Client: What chemical problem does this site pose?

Consultant: The target, an OmpR/PhoB-type domain-containing protein from Vibrionales, presents a surface rich in arginine, mixed with asparagines, nonpolar side chains and exposed backbone. A binder has to cover it while compensating the polar groups it takes out of water. All structures and binding effects discussed here are predicted, not measured.

Client: Here is the target: MNHTIDFSGLLIDTNSRTITNQQGNRIALRPQVLSVLCLLVENIGKPITKEHIIDVCWDGELSSPHALANVIYNLRNVFARLRTPHIQILTVTKFGYALSIKEGVLV

And the starting antibody Fv: VH: QVQLVQSGAEVKKPGASVKVSCKASGYTFDYDEINWMRQAPGQGLEWMGWIDEVSGGTTYADKFQGRVTFTLDTSISTAYMELSRLRSDDTAVYYCARTDSDRWTLDYWGQGTLVTVSS VL: DVVMTQSPLSLPVTLGQPASISCRSSQSVLLDEEHTRLHWYLQKPGQSPQLLIYLASKRFSGVPDRFSGSGSGTDFTLKISRVEAEDVGVYYCMQNLHEPYTFGQGTKLEIK

A model of the two together, with the target as the first chain:
């Protein structure tokens, strides 16, 4: 089992549930936030439907009506705090979300 | 009710260090952050950085990098800020405040700790 | 650093009259289409700052409805519909999207 995921200069540690940038800034992630992040990272550049995210991360049923939107908000804040403007979560209207990495953007 | 209670006022000489505590009550440390700010007499507010309440991970504003350290004692729900190599222009009221991880805003502030640096 | 510029810096107001404070950021503080990371605080004399308005327009718990926030992009306004004696103090806007987090210079509201 890989305990760490490295993507675009960020390190996800699934045992400690943290994400760390290259400067060593480390943020703890709630389990649901980590779960959605991992799914999006596995599918970088590919839109994932809201229904698929809910199926994988909430076992088909949201804990509250806005739970997914709140997780996406949390992740956008996390990337802002880690100062990674090249990493964006795009809302794909009437579909879902995509994790996008802008190539050629230097930090 | 959420409350942040800071340690008492301190008088220091230039070159010394100061350690300010911030004890949380009404909640236990969770996925929130403790931020530190200061306010020099008659001046506005200046952000110094944050510490993650779960991981202990920190960010320091560039101005304070190398002089400030944030730590936690999770067993007593207390955050600490230590500022070293004090100068007279470090005289200020130092505040802790919580960032709520759901709304990402500084919702509750400590009462402030006056640190006076004079020879 | 994102510069937050408040106007006016001094605001004498007659009791019961409206007040308006503007805040301009040097960069957008928009995280996404629904979330603007702009907040308003009141520091009453001798007290620590207290949250009034978060995410540009949302009143924090216990804040009277005479306080309202508005704005988009880089231009923001705090309004008080009827100033009361307890509203005296220094008002700060603050952004926490871009590190370092930055505050406006403050607007001192006084009863004249």
């Amino acid at each position: 089992m890989n305990h760490t995921i490295d993507f675009s200069g960020l390190l996800i540690d699934t045992n400690s549930r943290t994400i760390t940038n290259q400067q060593g800034n480390r943020i703890a992630l709630r389990p649901q936030v980590l779960s959605v992040l991992c799914l999006l990272v596995e599918n970088i550049g590919k839109p994932i439907t809201k229904e698929h995210i809910i199926d994988v991360c909430w076992d088909g049923e949201l804990s509250s009506p806005h739970a997914l939107a709140n997780v996406i908000y949390n992740l956008r804040n996390v990337f802002a705090r880690l100062r990674t403007p090249h990493i964006q979560i795009l809302t794909v209207t009437k579909f879902g979300y995509a994790l996008s990495i802008k190539e050629g953007v230097l930090v | 009710q959420v409350q942040l209670v800071q340690s008492g006022a301190e008088v220091k000489k230039p070159g010394a260090s100061v350690k300010v505590s911030c004890k949380a009550s009404g909640y236990t440390f969770d996925y929130d952050e403790i931020n530190w700010m200061r306010q020099a007499p008659g001046q506005g507010l200046e952000w110094m950085g944050w510490i993650d309440e779960v991981s202990g991970g920190t960010t320091y504003a560039d101005k304070f990098q190398g002089r400030v350290t944030f730590t936690l004692d999770t067993s007593i729900s207390t955050a600490y800020m230590e500022l070293s190599r004090l100068r007279s222009d470090d005289t200020a009221v130092y505040y802790c405040a919580r960032t709520d991880s759901d709304r990402w805003t500084l919702d509750y502030w400590g009462q402030g700790t006056l640190v006076t640096v004079s020879s | 650093d994102v510069v937050m510029t408040q106007s006016p810096l001094s605001l004498p107001v007659t009791l019961g009259q409206p007040a308006s404070i503007s805040c301009r950021s040097s960069q957008s503080v928009l995280l996404d289409e629904e979330h603007t990371r702009l907040h308003w605080y009141l520091q009453k004399p001798g007290q620590s700052p207290q949250l009034l308005i978060y995410l540009a327009s949302k009143r924090f718990s216990g804040v009277p409805d005479r306080f309202s926030g508005s704005g988009s992009g880089t231009d923001f306004t705090l309004k008080i519909s009827r100033v009361e004696a307890e509203d005296v103090g220094v008002y700060y806007c603050m952004q926490n999207l871009h590190e370092p987090y930055t505050f406006g210079q403050g607007t001192k509201l006084e009863i004249k």

HC and LC mark its heavy and light chains, each numbered sequentially. The first candidate has aspartate in place of HC Ser101, which hydrogen-bonds to target Arg30 and, through its backbone, Asn74. Does it bind better?

Consultant: Yes, predicted binding goes up, and this becomes the working design. The aspartate forms a salt bridge with target Arg30, while HC Asp102 loses its own and HC Arg103 loses a backbone hydrogen bond to target Tyr73. A side chain longer than serine may engage Arg30 more effectively.

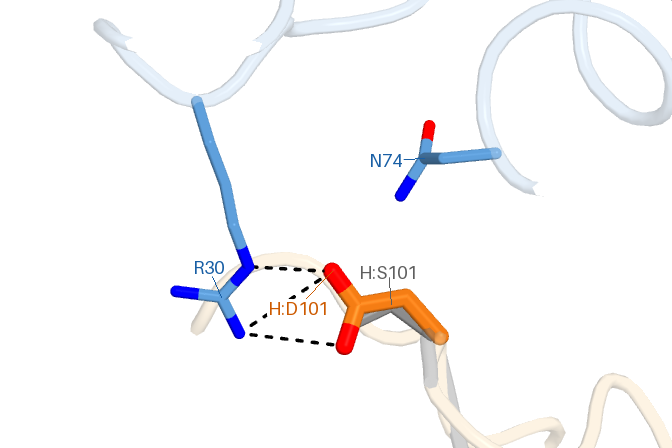
Aspartate (orange) in place of HC Ser101 (gray), with target Arg30 and Asn74 (blue). The close-ups each come from a single predicted structure, whose polar contacts are dashed; only those that persist from model to model count as bonds in the text.

Client: Good or bad for binding: isoleucine in place of LC Leu31, which rests against target Tyr73 and Arg76?

Consultant: Bad, by prediction, so leucine stays. Isoleucine keeps those neighbors and also reaches target Asn77, so the contacts do not explain the drop.

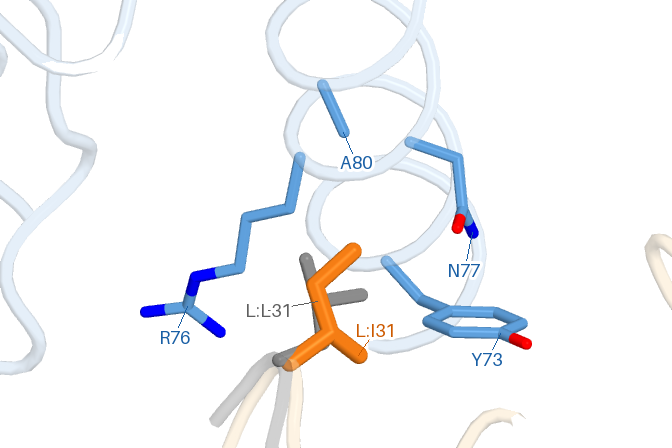
Isoleucine in place of LC Leu31, with target Tyr73, Arg76 and Asn77.

Client: HC Ser55 lies against target Arg26, making hydrogen bonds that involve both backbones. True or false: tyrosine in its place would favor binding.

Consultant: False; it is predicted to disfavor binding strongly, and serine stays. No reliable bound arrangement emerges, so the new contacts are unknown. Perhaps the ring is too bulky for such a close approach to the target's strand.

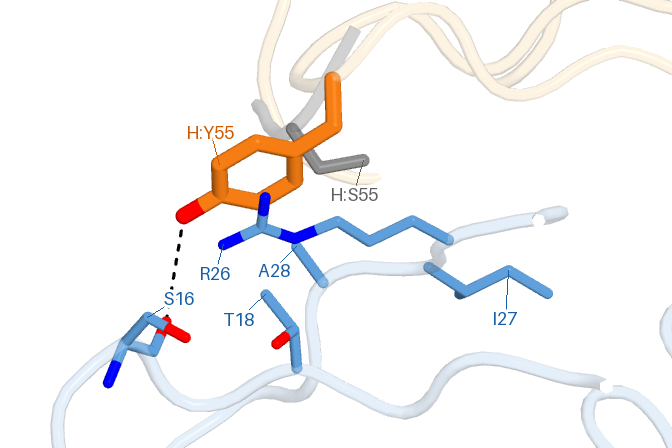
Tyrosine in place of HC Ser55, with target Arg26, Ile27 and Ala28.

Client: How does binding change with phenylalanine in place of HC Glu33 and glutamine in place of HC Asp52? The glutamate forms a salt bridge with target Arg81; the aspartate touches target Ile27 and hydrogen-bonds to the Ala28 backbone.

Consultant: The pair greatly boosts predicted binding, and both join the working design. Phenylalanine lies against target Ile27 and Arg81, while glutamine touches Ile27 and Ala28 and preserves the backbone bond. HC Arg103 regains its bond to target Tyr73, though HC Val54 and Ser55 lose some contact. Better burial of Ile27, with less charge beside it, may be the reason, but neither replacement can be credited alone.

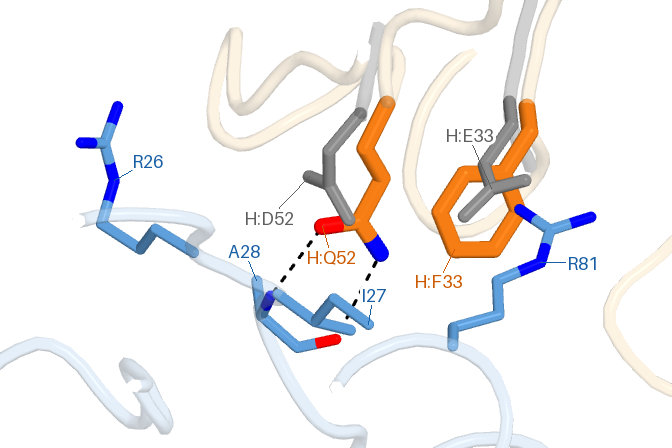
Phenylalanine and glutamine in place of HC Glu33 and Asp52, with target Ile27, Ala28 and Arg81.

Client: Does proline in place of LC Leu31, the neighbor of target Tyr73 and Arg76, improve binding?

Consultant: No, computed binding stays about the same, and leucine is kept. Proline makes no lasting target contact. LC Asp32 loses its salt bridge to target Arg76, but LC Glu33 takes it over and reaches target Leu90 and Thr91, which may compensate.

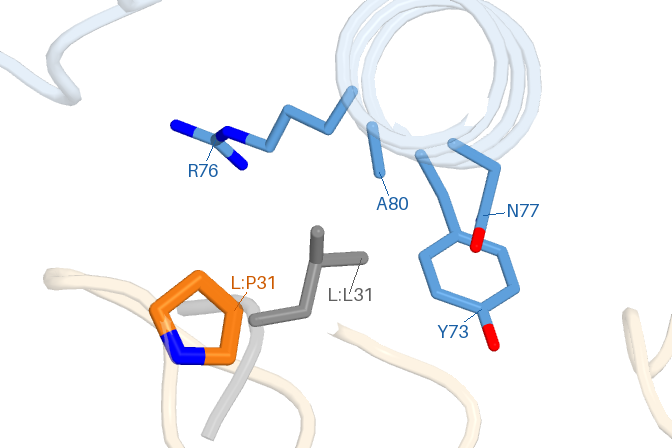
Proline in place of LC Leu31, with target Tyr73 and Arg76.

Client: HC Asp101 has its salt bridge to target Arg30 and a backbone hydrogen bond to Asn74. Is asparagine in its place good or bad?

Consultant: Neither, according to the prediction, so aspartate remains. Asparagine hydrogen-bonds to both target residues and keeps the backbone bond, suggesting that a negative charge is dispensable here.

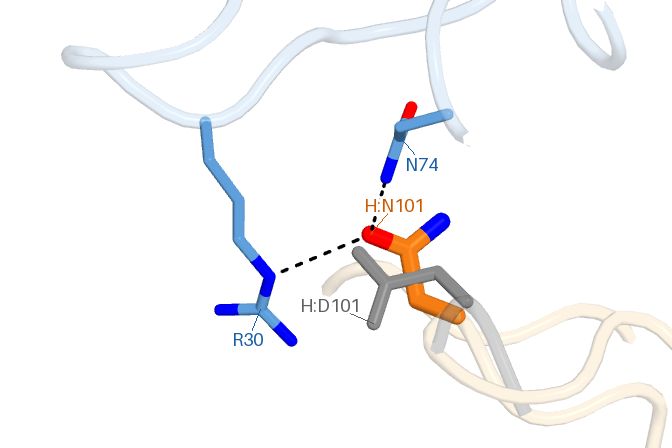
Asparagine in place of HC Asp101, with target Arg30 and Asn74.

Client: LC Leu31 touches target Tyr73 and Arg76, and LC His35 also touches Tyr73. True or false: valine in place of the leucine, with methionine in place of the histidine, would favor binding.

Consultant: False; modelled binding is far worse, and neither is kept. Valine has no stable contact with the target, while methionine lies against Tyr73 and Arg76. Changing both residues may spoil the loop's fit on this helix, though their effects cannot be separated.

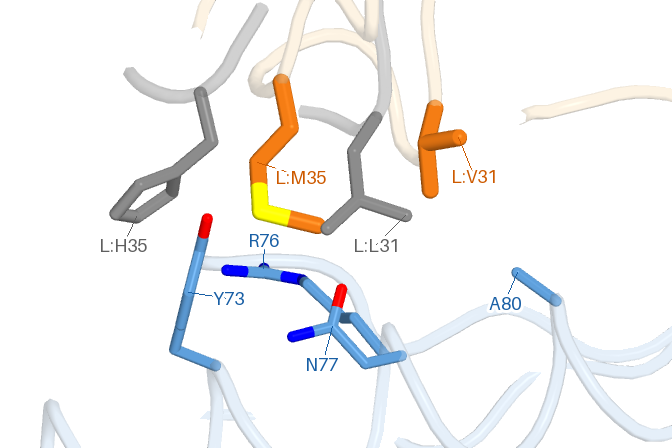
Valine and methionine in place of LC Leu31 and His35, with target Tyr73 and Arg76.

Client: Briefly, what is the effect of tyrosine in place of HC Asp101, the partner of target Arg30 and Asn74?

Consultant: It leaves predicted binding about as is, and aspartate stays. Tyrosine rests against both residues and hydrogen-bonds to the target's Ala28 backbone, while HC Asp102 resumes its salt bridge with Arg30. These contacts plausibly offset what the aspartate supplies.

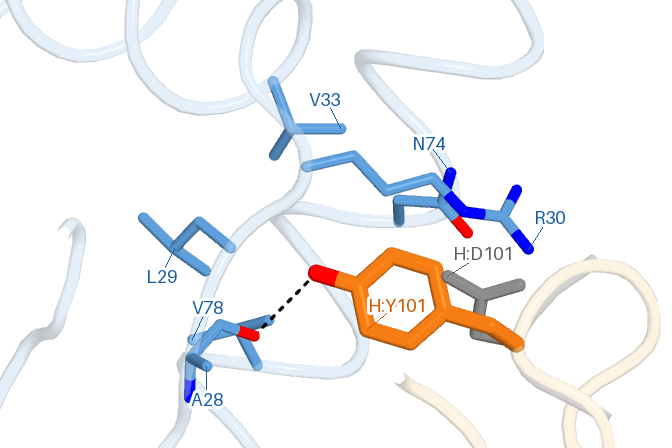
Tyrosine in place of HC Asp101, with target Ala28, Arg30 and Asn74.

Client: LC Arg37 hydrogen-bonds to target Asn77. Does glutamine in its place make the antibody bind better?

Consultant: Yes, binding is expected to rise, and glutamine enters the working design. It hydrogen-bonds to target Tyr73 as well as Asn77, although HC Phe33 loses touch with target Arg81. The likely benefit is the removal of a positive charge facing an arginine-rich surface.

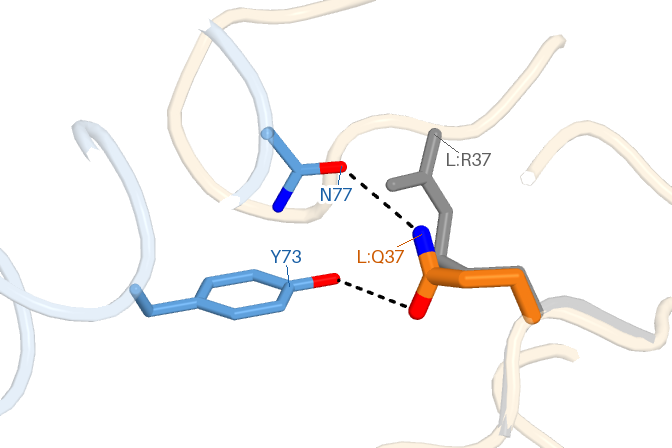
Glutamine in place of LC Arg37, with target Tyr73 and Asn77.

Client: In this working design, LC Leu31 still touches target Tyr73 and Arg76. Is isoleucine in its place good or bad now?

Consultant: Neither, as computed, so leucine stays. Isoleucine again adds contact with target Asn77. Its earlier penalty is absent, which suggests that the effect depends on the surrounding residues.

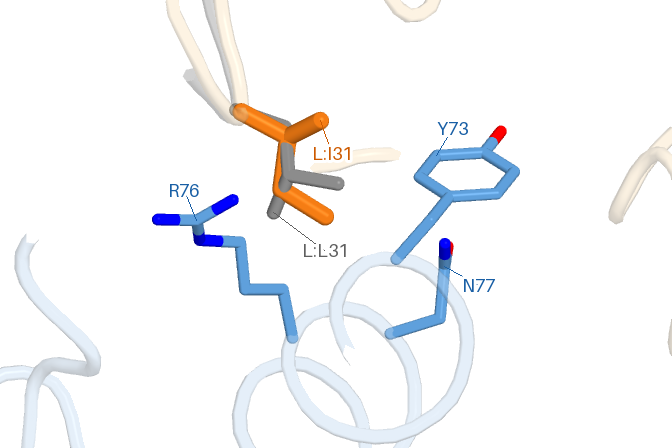
Isoleucine in place of LC Leu31, with target Tyr73, Arg76 and Asn77.

Client: HC Thr58 hydrogen-bonds through its backbone to target Asn25, and LC Asn96 only grazes target Arg81. True or false: histidine in place of the threonine, with glutamate in place of LC Asn96, would favor binding.

Consultant: False; predicted binding is essentially unaffected, and neither is adopted. Histidine keeps the backbone bond and glutamate forms a salt bridge with Arg81, but HC Thr59 loses its bond to target Asn25. Gains and losses may cancel.

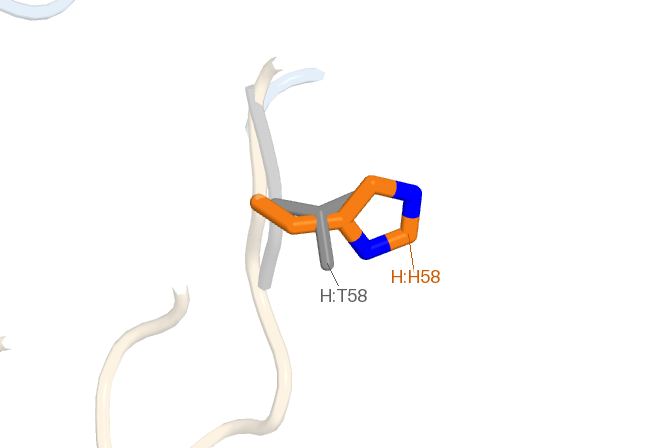
Histidine in place of HC Thr58, with no target residue near enough to be drawn.

Client: How does glutamate in place of LC Leu55, which just brushes target Tyr73, change binding?

Consultant: It leaves modelled binding much as it is, so leucine remains. Glutamate hydrogen-bonds to Tyr73, while LC Gln37 loses its bond to target Asn77, probably an even trade.

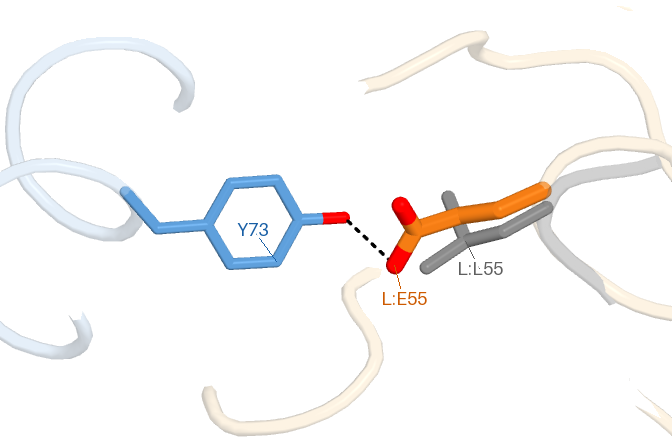
Glutamate in place of LC Leu55, with target Tyr73.

Client: Does a candidate with aspartate in place of HC Gly56 and isoleucine in place of HC Gly57 bind better? Both glycines have only faint contact with target Arg26.

Consultant: No, it is predicted to bind far worse, and the glycines stay. Aspartate finds no consistent partner. Isoleucine meets target Arg26 and Ile27, but HC Phe33, Trp50 and Gln52 all lose contact with Ile27. It may crowd them out, or the turn may need glycine's flexibility; either replacement could be responsible.

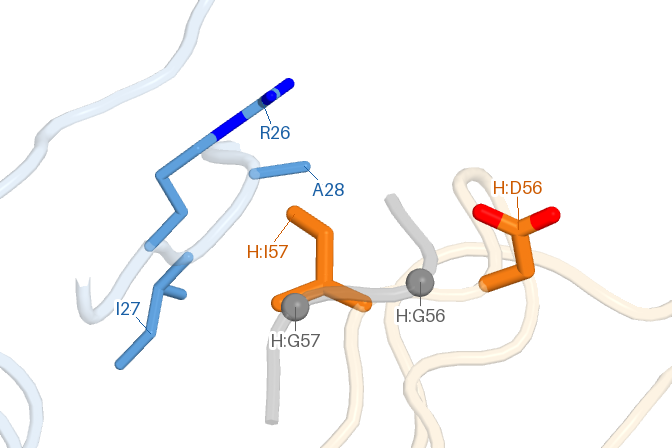
Aspartate and isoleucine in place of HC Gly56 and Gly57, with target Arg26, Ile27 and Ala28.

Client: Good or bad: leucine in place of LC Tyr101, which hydrogen-bonds to target Arg81?

Consultant: Neither, in the prediction, and tyrosine is retained. Leucine hardly reaches Arg81, and HC Trp104 loses contact with it too. The backbones of LC Asn96 and Leu97 hydrogen-bond to that arginine instead, which may make up the difference.

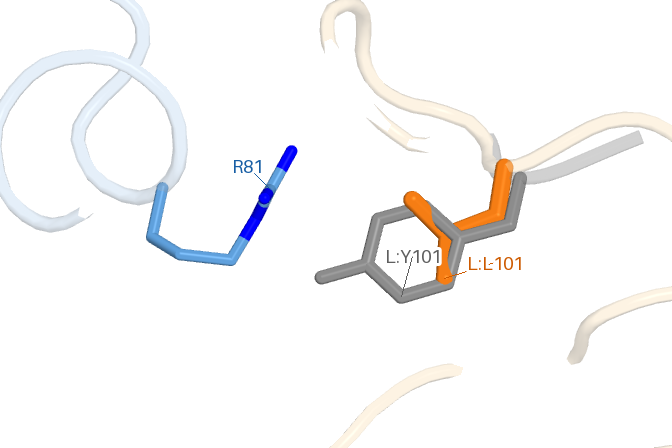
Leucine in place of LC Tyr101, with target Arg81.

Client: True or false: leucine in place of LC Gln37, which hydrogen-bonds to target Tyr73 and Asn77, would favor binding.

Consultant: False; expected binding is about unchanged, so glutamine stays. Leucine only skims target Tyr73, Asn77 and Arg81, while the LC Asn96 backbone gains a bond to Arg81. This supports the idea that shedding arginine at LC position 37 matters more than glutamine's hydrogen bonds.

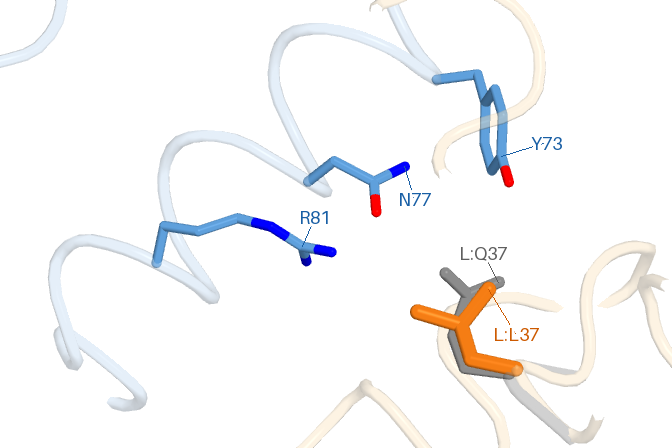
Leucine in place of LC Gln37, with target Tyr73, Asn77 and Arg81.

Client: Which design is best overall?

Consultant: The one carrying HC Phe33, Gln52 and Asp101 with LC Gln37. Its predicted binding is far better than the start's, and its interface is modelled with confidence. Its sequence is: VH: QVQLVQSGAEVKKPGASVKVSCKASGYTFDYDFINWMRQAPGQGLEWMGWIQEVSGGTTYADKFQGRVTFTLDTSISTAYMELSRLRSDDTAVYYCARTDDDRWTLDYWGQGTLVTVSS VL: DVVMTQSPLSLPVTLGQPASISCRSSQSVLLDEEHTQLHWYLQKPGQSPQLLIYLASKRFSGVPDRFSGSGSGTDFTLKISRVEAEDVGVYYCMQNLHEPYTFGQGTKLEIK

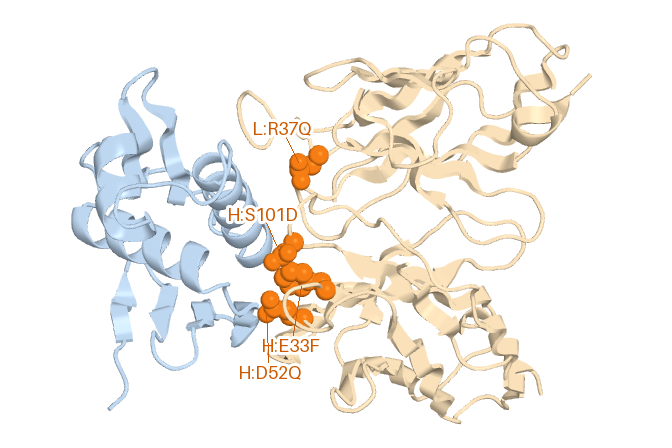
The final complex, with the target pale blue, the binder pale orange and side chains that differ from the start as orange spheres.

Client: What does this target want from a binder?

Consultant: Along the target's strand, the predictions favor uncharged side chains around Ile27: aromatic HC Phe33 and Trp50, plus HC Gln52, which also bonds to the target's Ala28 backbone. They favor keeping HC Ser55, Gly56 and Gly57 small. Facing target Arg30, HC position 101 does better with aspartate than serine, and asparagine or tyrosine serves about as well as aspartate.

On the target's helix, HC Trp104 spreads from Tyr73 to Arg81, though no candidate tests it. LC Leu31 and His35 cover target Tyr73, while LC Asp32 and Glu99 pair with target Arg76 and Arg83. At LC position 37, the predictions favor a neutral residue, either glutamine or leucine.

They argue against arginine there, against bulk in the small HC turn, and against combining valine and methionine at LC positions 31 and 35. Despite the target's many arginines, an added acid or salt bridge does not reliably improve predicted binding.